Scientist: Which surface does this nanobody cover on the head-tail adaptor protein from Companilactobacillus?

The target sequence is: MVNNPSELTDVIDFYGKTYEQNDDGVMVPSEGKVFTTWCKVLSDLLKDYKSDAGTLMRGKTSFVIRHDQPKEIDTSMIIKWNSKTYTIDNILKDNTYKAYDTVVTTMKKVI

The starting nanobody is: DVQLVESGGGSVQAGGSLRLSCAASGKDFIIYAMGWFRQAPGKEREGVAAGSTFLGTTYYADSVKGRFTVSLDNAENTVYLQMNSLKPEDTALYYCAARTQGGVGYLSPKRYDYWGQGTQVTVSS

Backbone model:
């Protein structure tokens, strides 16, 4: 749990849908880095152990970020952190206090 | 680097169908699009069909619209090409490609930085 901004000590990049100008000067959909933000990284080892019952579940990484971001976040986006790529499983928005949101992710396999 | 492995090519009679697949593996890059390109003897490589990772949109050369369907499995970094109603003019070496930079031009070969070795598709009369 994050109580103040000084706990956000890591940096992550969000990738997804963007817009760019085509040859005719028209803004068309494109893809790329959407924005960068500070976060707190929660280890999947401790969280998986405490939250899962019975079945061995792991591989989750949670990124806690400020609720207010320059762009909307959705599960189609990809996060890059520490040279690794993460797919978004769920976004837990703090709609009550609007302070911090949690982005639950799985690290993308490197084959 | 990203490595691309194509499969599914072969020989069929005109009017037949083939399904190509291509899986991307290797270095952890963000793949913005995957697509299929083809090159017939004496011709330049041309875009056939491509899919955008984040937009969810698909793009087709006019010559294959209505006959070919491209689909992406983003979770498996795999692109498929369902080729129906094949014609002799579809005969070519088919390449899978991936791009690791954003931008438009989803059927432009110069926009793609990783390429497979190609799989032959031959359509006989």
């Amino acid at each position: 749990m994050v109580n103040n901004p000084s706990e956000l000590t890591d940096v992550i990049d969000f990738y997804g849908k963007t817009y760019e100008q085509n040859d005719d000067g028209v803004m068309v959909p494109s893809e790329g880095k959407v924005f960068t933000t500070w976060c707190k990284v929660l280890s999947d080892l401790l969280k998986d152990y405490k939250s899962d019952a019975g079945t061995l579940m792991r591989g989750k990484t949670s990124f806690v970020i400020r609720h207010d971001q320059p762009k909307e976040i959705d599960t189609s986006m990809i996060i890059k952190w520490n040279s690794k790529t993460y797919t978004i499983d769920n976004i837990l928005k703090d709609n009550t206090y609007k302070a911090y949101d949690t982005v639950v992710t799985t690290m993308k396999k490197v084959i | 680097d990203v490595q691309l492995v194509e499969s599914g090519g072969g020989s069929v009679q005109a009017g037949g169908s083939l399904r190509l697949s291509c899986a991307a593996s290797g270095k952890d890059f963000i793949i913005y699009a995957m697509g299929w390109f083809r090159q017939a003897p004496g011709k330049e490589r041309e875009g056939v069909a491509a899919g955008s990772t984040f937009l969810g949109t698909t793009y087709y050369a006019d010559s294959v619209k209505g006959r070919f369907t491209v689909s992406l499995d983003n979770a498996e970094n795999t692109v498929y090409l369902q080729m129906n109603s094949l014609k002799p003019e579809d005969t070519a070496l088919y390449y899978c490609a991936a791009r690791t930079q954003g931008g438009v031009g989803y059927l432009s070969p110069k926009r793609y930085d990783y390429w497979g070795q190609g799989t032959q598709v031959t359509v006989s009369s």

Colleague: It covers mainly β-strands, around target Tyr15, Glu31 and Thr85, and reaches the C-terminal tail. Numbering runs sequentially along each chain, without an antibody scheme. However plausible they look, the structures and binding effects are all computed, not measured.

Scientist: What does Y32R in the binder's CDR1 do to complex formation?

Colleague: It is predicted to be strongly disfavoured. Binder Tyr32 rests against target Tyr15, Glu31 and Gly32, whereas the arginine candidate has no reliable pose. The site probably suits a flat ring better than a flexible cation, despite the nearby glutamate. The starting design remains the parent, the best so far on which each candidate is built.

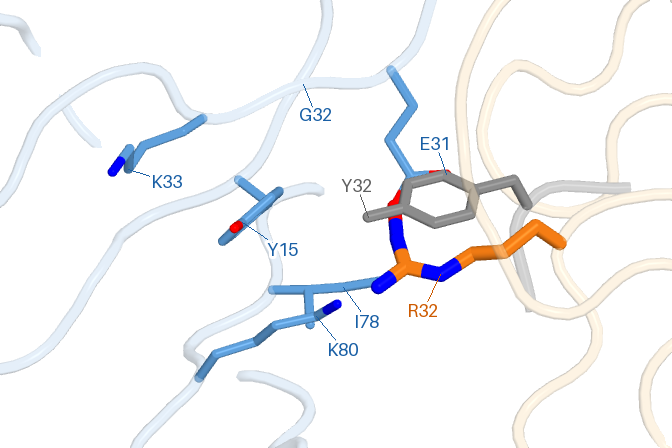
Y32R is shown with the old side chain gray, the new one orange, and target residues including Tyr15, Glu31 and Gly32 blue. Here and below, any dashes link polar atoms that lie close in one sampled model; some don't hold up in repeat predictions, and the text doesn't count them.

Scientist: Your verdict on G26L, also in CDR1?

Colleague: Neutral, by prediction. Gly26 grazes target Val110 and Ile111, while leucine leans on Lys108. Binder Asp28 gains a salt bridge to target Lys84 but loses its hold on Thr85. The changes may cancel, and the parent stays.

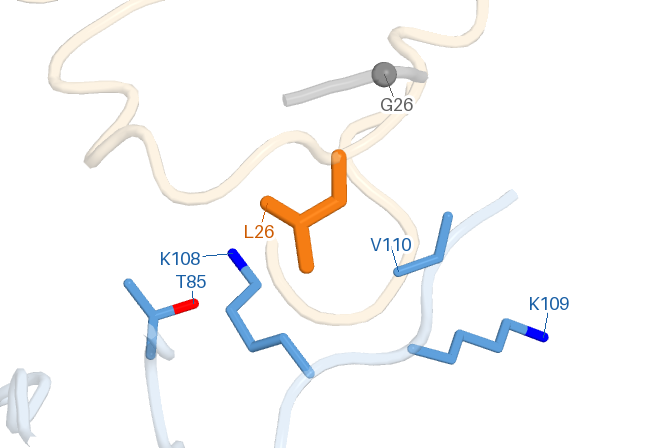
G26L is shown near target Lys108 and Val110, with the old binder laid onto the new pose.

Scientist: Do G26M and Y32R, with V104W in CDR3, leave affinity intact?

Colleague: No, predicted affinity drops. In the parent, Val104 touches target Glu20 and hydrogen-bonds to it through the backbone. This candidate cannot be placed confidently and is dropped. Y32R is a suspect, given its effect alone, but the mutations' shares cannot be separated.

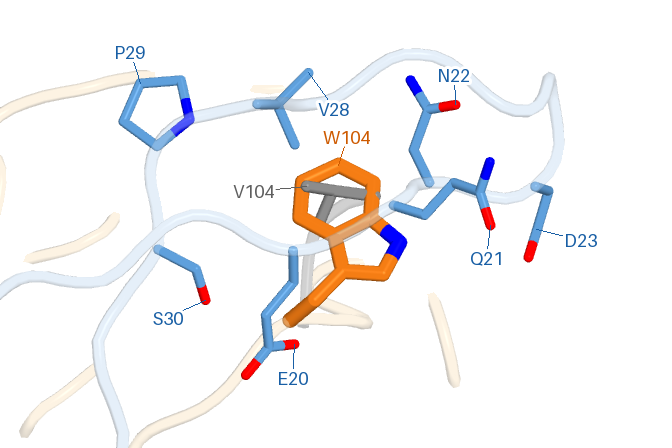
V104W is shown near target Glu20, Val28 and Ser30.

Scientist: Does S52K in CDR2 gain or lose affinity relative to the parent?

Colleague: It is predicted to lose a great deal. The small hydroxyl of Ser52 hydrogen-bonds to target Glu31, and with lysine no convincing complex emerges. The charges are complementary, but lysine may simply be too long for the space.

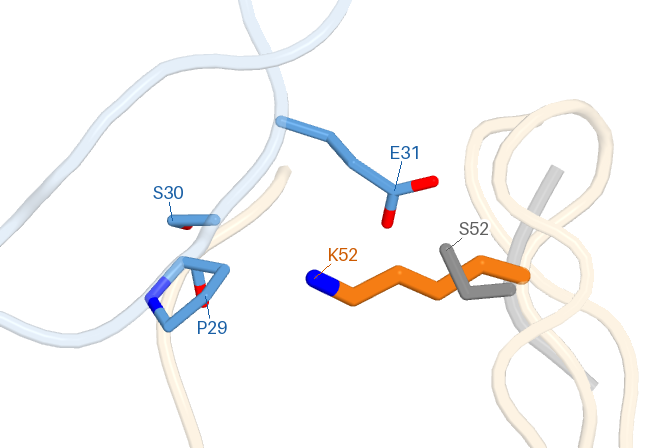
S52K is laid onto the parent's pose beside target Pro29, Ser30 and Glu31.

Scientist: How should R111E in CDR3 affect complex formation?

Colleague: Complex formation is predicted to be favoured, and this becomes the parent. Neither arginine nor glutamate makes a lasting target contact here, though binder Val104 gains packing against target Val28. The charge reversal might act through loop shape or longer-range electrostatics; the contacts don't settle it.

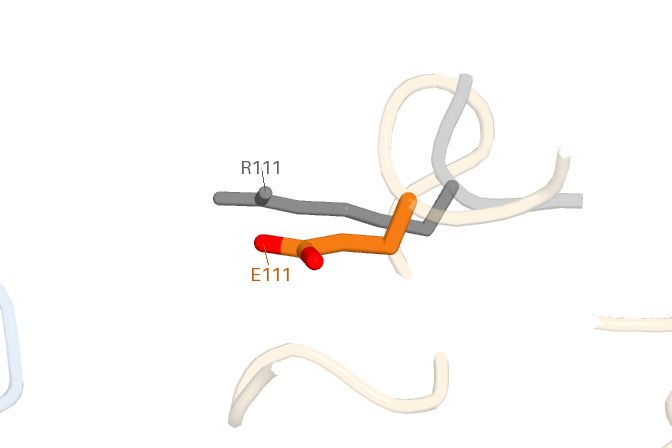
R111E is shown with no target residue close enough to draw.

Scientist: And the verdict on D28M in CDR1?

Colleague: Detrimental, as modelled. Asp28 lies against target Lys84 and Thr85, hydrogen-bonding to the threonine's side chain and backbone. The methionine candidate has no dependable pose, plausibly because a greasy side chain cannot replace those polar bonds. Aspartate stays.

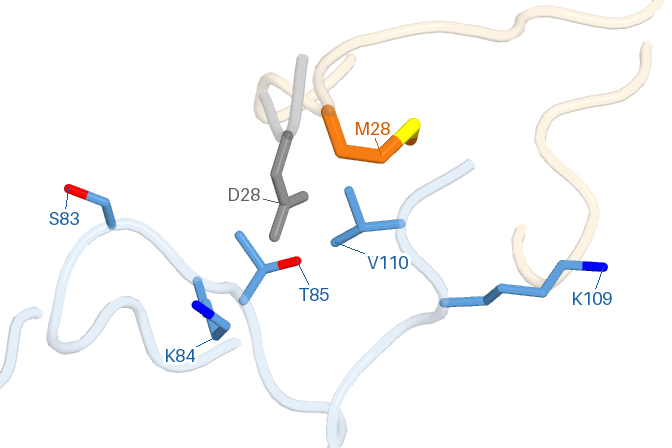
D28M is shown beside target Ser83, Lys84 and Thr85.

Scientist: Does affinity survive L55Y in CDR2?

Colleague: Yes, predicted affinity is about the same, so the parent stays. Leu55 contacts target Lys17, Pro29, Ser30 and Glu31, with a backbone hydrogen bond to Glu31. Tyrosine keeps most of that packing and bonds to the Ser30 backbone instead. Elsewhere, gains such as a salt bridge from binder Asp28 to target Lys80 may offset contacts lost by binder Ile30, Tyr32 and Thr53.

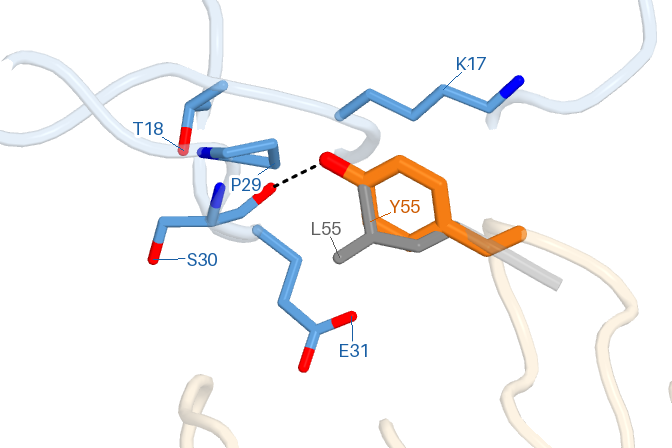
L55Y is shown among target Lys17, Pro29, Ser30 and Glu31.

Scientist: Is affinity gained or lost with L55F?

Colleague: It is lost in the prediction, and leucine stays. Its contacts give way to an uncertain pose. Since tyrosine is tolerated, ring size alone is an unlikely cause; a ring here may need a hydroxyl to anchor it.

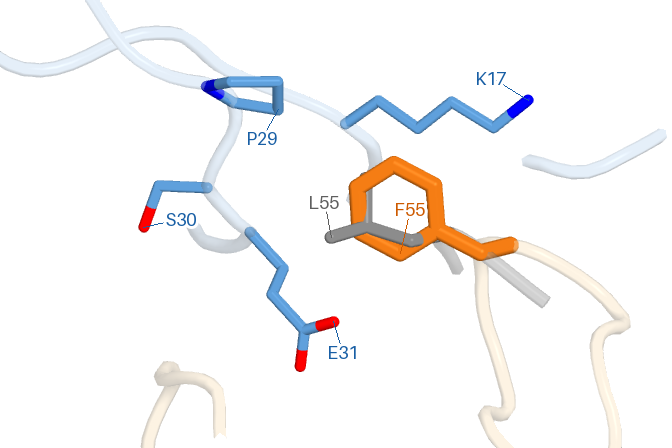
L55F is shown near target Lys17, Pro29, Ser30 and Glu31.

Scientist: What do you expect G26P to do to complex formation?

Colleague: It is predicted to leave it essentially unaffected, and is not kept. Proline, like glycine, only brushes target Val110. Glycine's backbone flexibility therefore seems dispensable here.

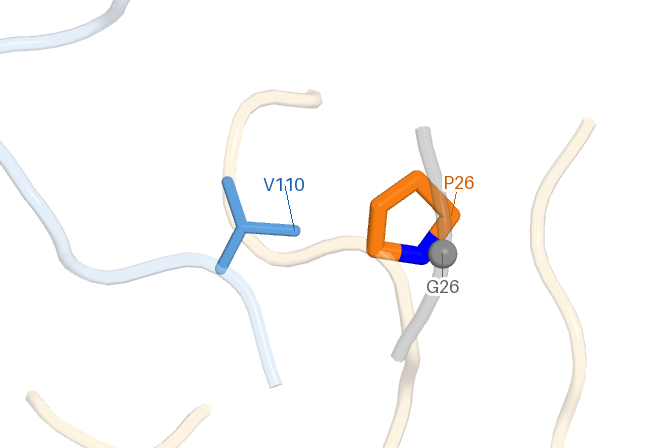
G26P is shown next to target Val110.

Scientist: What is the verdict on D28Y, Y32F and L55K together?

Colleague: Strongly detrimental, the prediction says, with no trustworthy pose. The binder gives up the carboxylate that bonds to target Thr85, the hydroxyl of its own Tyr32, and the leucine beside target Lys17, where a lysine might be repelled. Any of these could contribute.

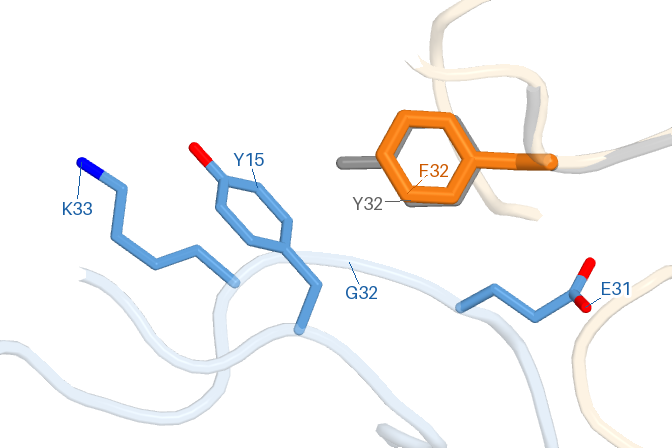
Y32F is laid onto the parent's pose near target Tyr15, Glu31 and Gly32.

Scientist: Is affinity intact with F29S in CDR1 plus L55F and T57S in CDR2?

Colleague: No, computed affinity falls, and the parent stands. Position 29 loses its faint touch on target Thr85, and position 57 has no stable contact either way. Phe55 keeps leucine's packing partners but loses the backbone bond to target Glu31. Backbone bonds from binder Thr53 and Gly103 also disappear. L55F is unfavourable alone, but the others' roles are unresolved.

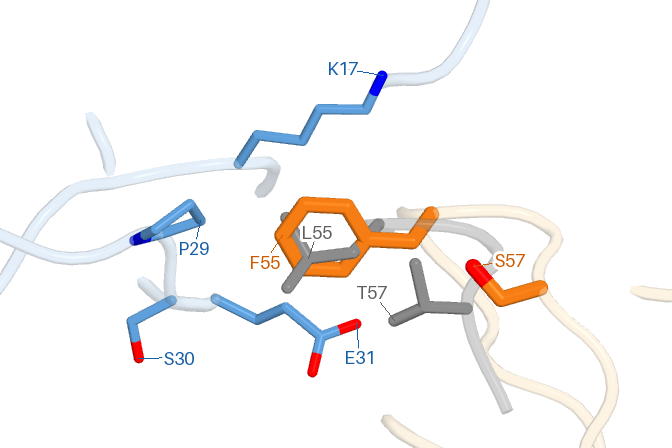
L55F and T57S are shown with target Lys17, Pro29, Ser30 and Glu31.

Scientist: Does combining G26L, T53V and L55Y gain or lose affinity?

Colleague: It gains predicted affinity and becomes the parent. Leu26 skims target Lys109 and Val110, and binder Ser25 picks up target Ile111. Tyr55 rests on target Lys17 and bonds to the Ser30 backbone. Yet Val53, in CDR2, loses threonine's backbone bond to target Glu31, and binder Ser52 and Phe54 lose their bonds to it too, so the contacts explain the gain poorly. G26L and L55Y were each neutral earlier, but T53V has no solo test, so credit goes to the combination.

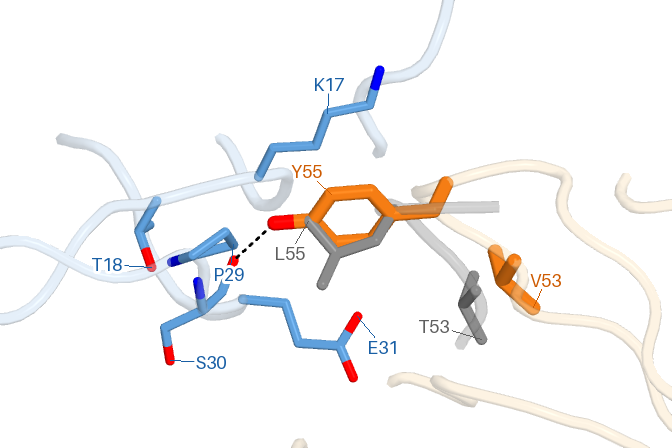
L55Y and T53V are shown near target Lys17, Ser30 and Glu31.

Scientist: How does complex formation respond to L26F and Y55R, with G103Y in CDR3?

Colleague: It is predicted to be heavily disfavoured. The parent bonds to target Ser30 through Tyr55 and to target Glu31 through the Gly103 backbone, while this candidate finds no clear binding position. Crowding at 103 or a positive charge near target Lys17 could matter, though neither is isolated.

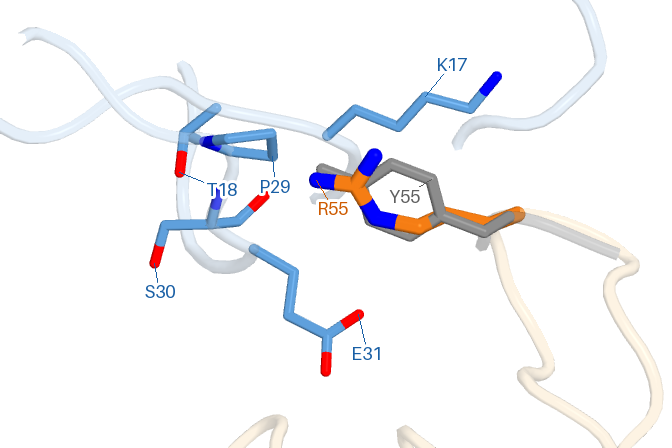
Y55R is laid onto the parent's pose beside target Lys17, Pro29 and Ser30.

Scientist: Your verdict on G103K alone?

Colleague: Detrimental, by prediction. Glycine's backbone bond to target Glu31 is lost, and lysine hardly reaches that residue. New contacts elsewhere, including a salt bridge from binder Glu76 to target Lys109, apparently fail to compensate.

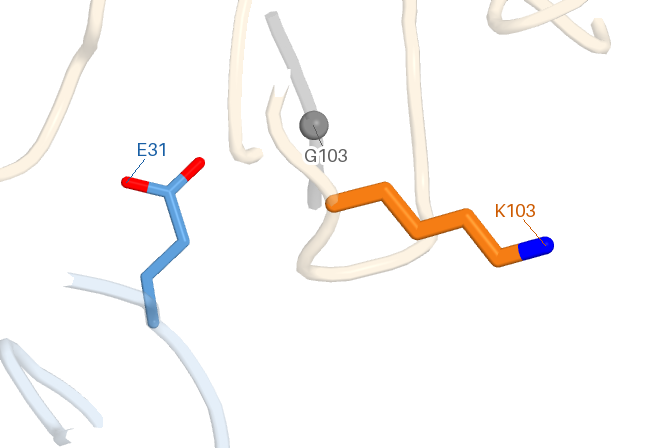
G103K is shown beside target Glu31.

Scientist: Does G103L preserve affinity?

Colleague: No, modelled affinity drops sharply. Where glycine bonds to target Glu31, leucine yields no credible pose. With both charged and hydrophobic replacements disfavoured, the loop probably needs glycine's small size or backbone freedom. Gly103 stays.

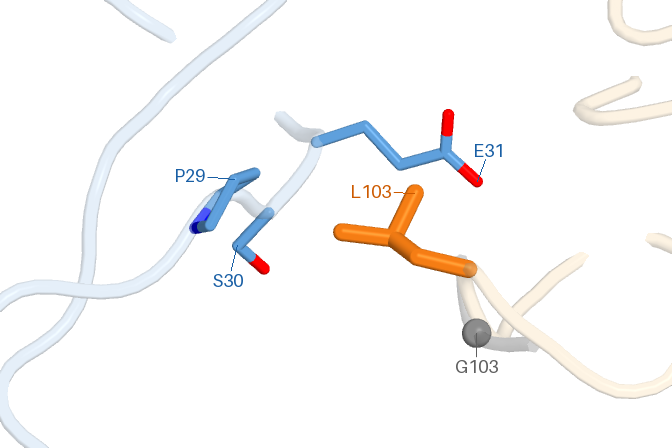
G103L is laid onto the parent's pose near target Pro29, Ser30 and Glu31.

Scientist: Does Y55F gain or lose affinity against the parent?

Colleague: It suffers a large predicted loss. Phenylalanine contacts target Lys17, Pro29 and Glu31, but the hydrogen bond to the Ser30 backbone is gone. Only the hydroxyl differs, which supports the idea that a ring here needs a polar anchor. Tyr55 is retained.

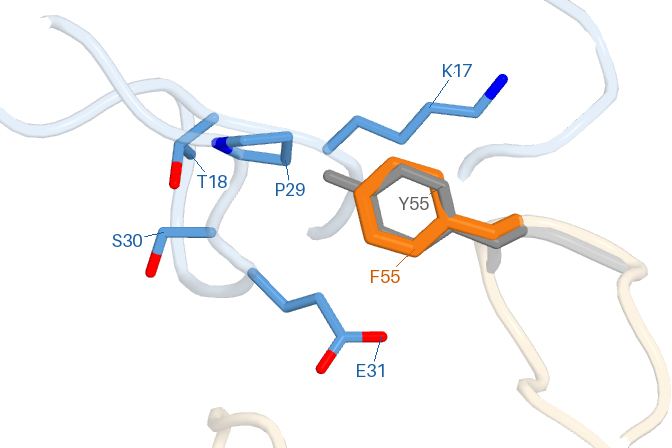
Y55F is shown among target Lys17, Pro29, Ser30 and Glu31.

Scientist: What does F29S alone do to complex formation?

Colleague: It is predicted to be strongly favoured, giving a new parent. Serine, like phenylalanine, only grazes target Thr85. However, binder Leu26 now forms backbone-to-backbone hydrogen bonds with target Lys109 and Ile111, and binder framework residue Gln3 meets Ile111. Removing the bulky ring may let CDR1 lie along the target's tail. Its earlier appearance, with L55F and T57S on a different parent, gave no sign of this benefit.

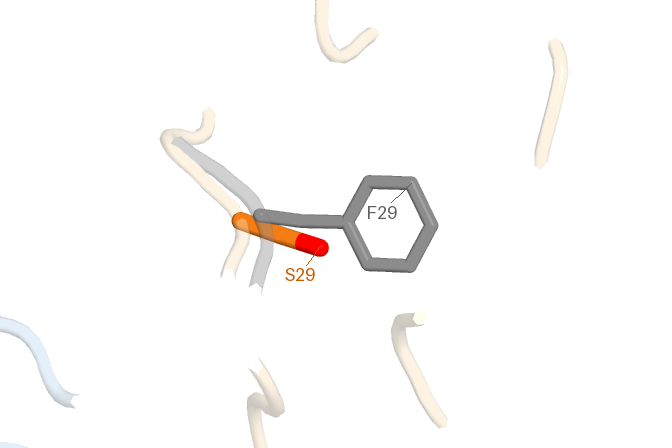
F29S is shown with no target residue near enough to draw.

Scientist: And the verdict on Y32R in this parent?

Colleague: Strongly detrimental, as computed. Tyr32 sits against target Glu31 and Gly32, and arginine again leaves the pose unresolved. The preference for tyrosine seems to hold in both backgrounds.

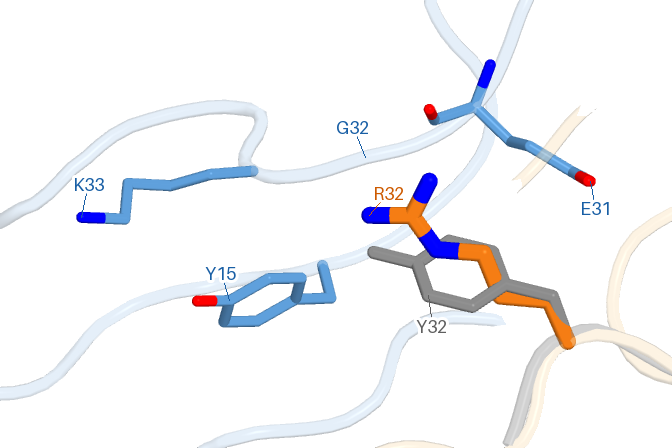
Y32R is laid onto the parent's pose beside target Tyr15, Glu31 and Gly32.

Scientist: Which design comes out best overall?

Colleague: The one carrying G26L, F29S, T53V, L55Y and R111E. It has a confidently modelled interface and is predicted to bind far better than the start.

Its sequence is: DVQLVESGGGSVQAGGSLRLSCAASLKDSIIYAMGWFRQAPGKEREGVAAGSVFYGTTYYADSVKGRFTVSLDNAENTVYLQMNSLKPEDTALYYCAARTQGGVGYLSPKEYDYWGQGTQVTVSS

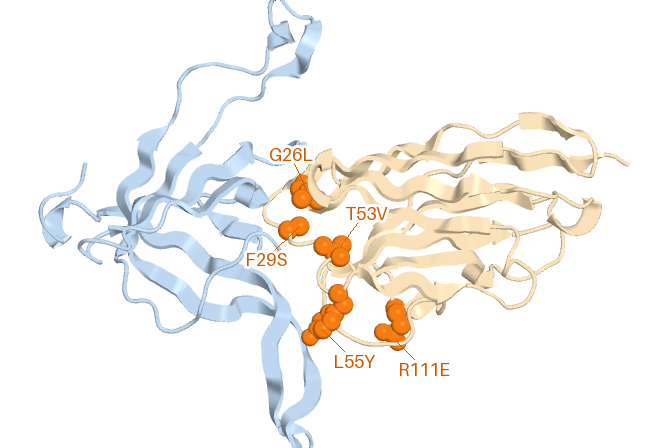
The whole final complex is shown with the target pale blue, the binder pale orange and the side chains that differ from the start as orange spheres.

Scientist: So what does this target want from a binder?

Colleague: The predictions favour a CDR1 whose backbone pairs with the target's tail at binder position 26, apparently helped by a small serine at 29. They favour aspartate at 28, which ends up in a salt bridge with target Lys80, and tyrosine at 32 over target Glu31 and Gly32. Binder Ile30 and Phe54 supply hydrophobic packing around target Tyr15, while framework Glu76 and Asn77 engage target Arg58 and Lys108 respectively, though none of those binder positions is tested by mutation.

At binder position 55, they favour leucine or a tyrosine that can bond to the target's Ser30 backbone. They also favour glycine at 103 and glutamate over arginine at 111, with valine at 53 supported only in combination. They argue against phenylalanine at 55, methionine at 28 and bulky residues at 103. They also warn against chasing target Glu31 with long positive side chains: arginine at 32 and lysine at 52 or 103 all lower predicted affinity.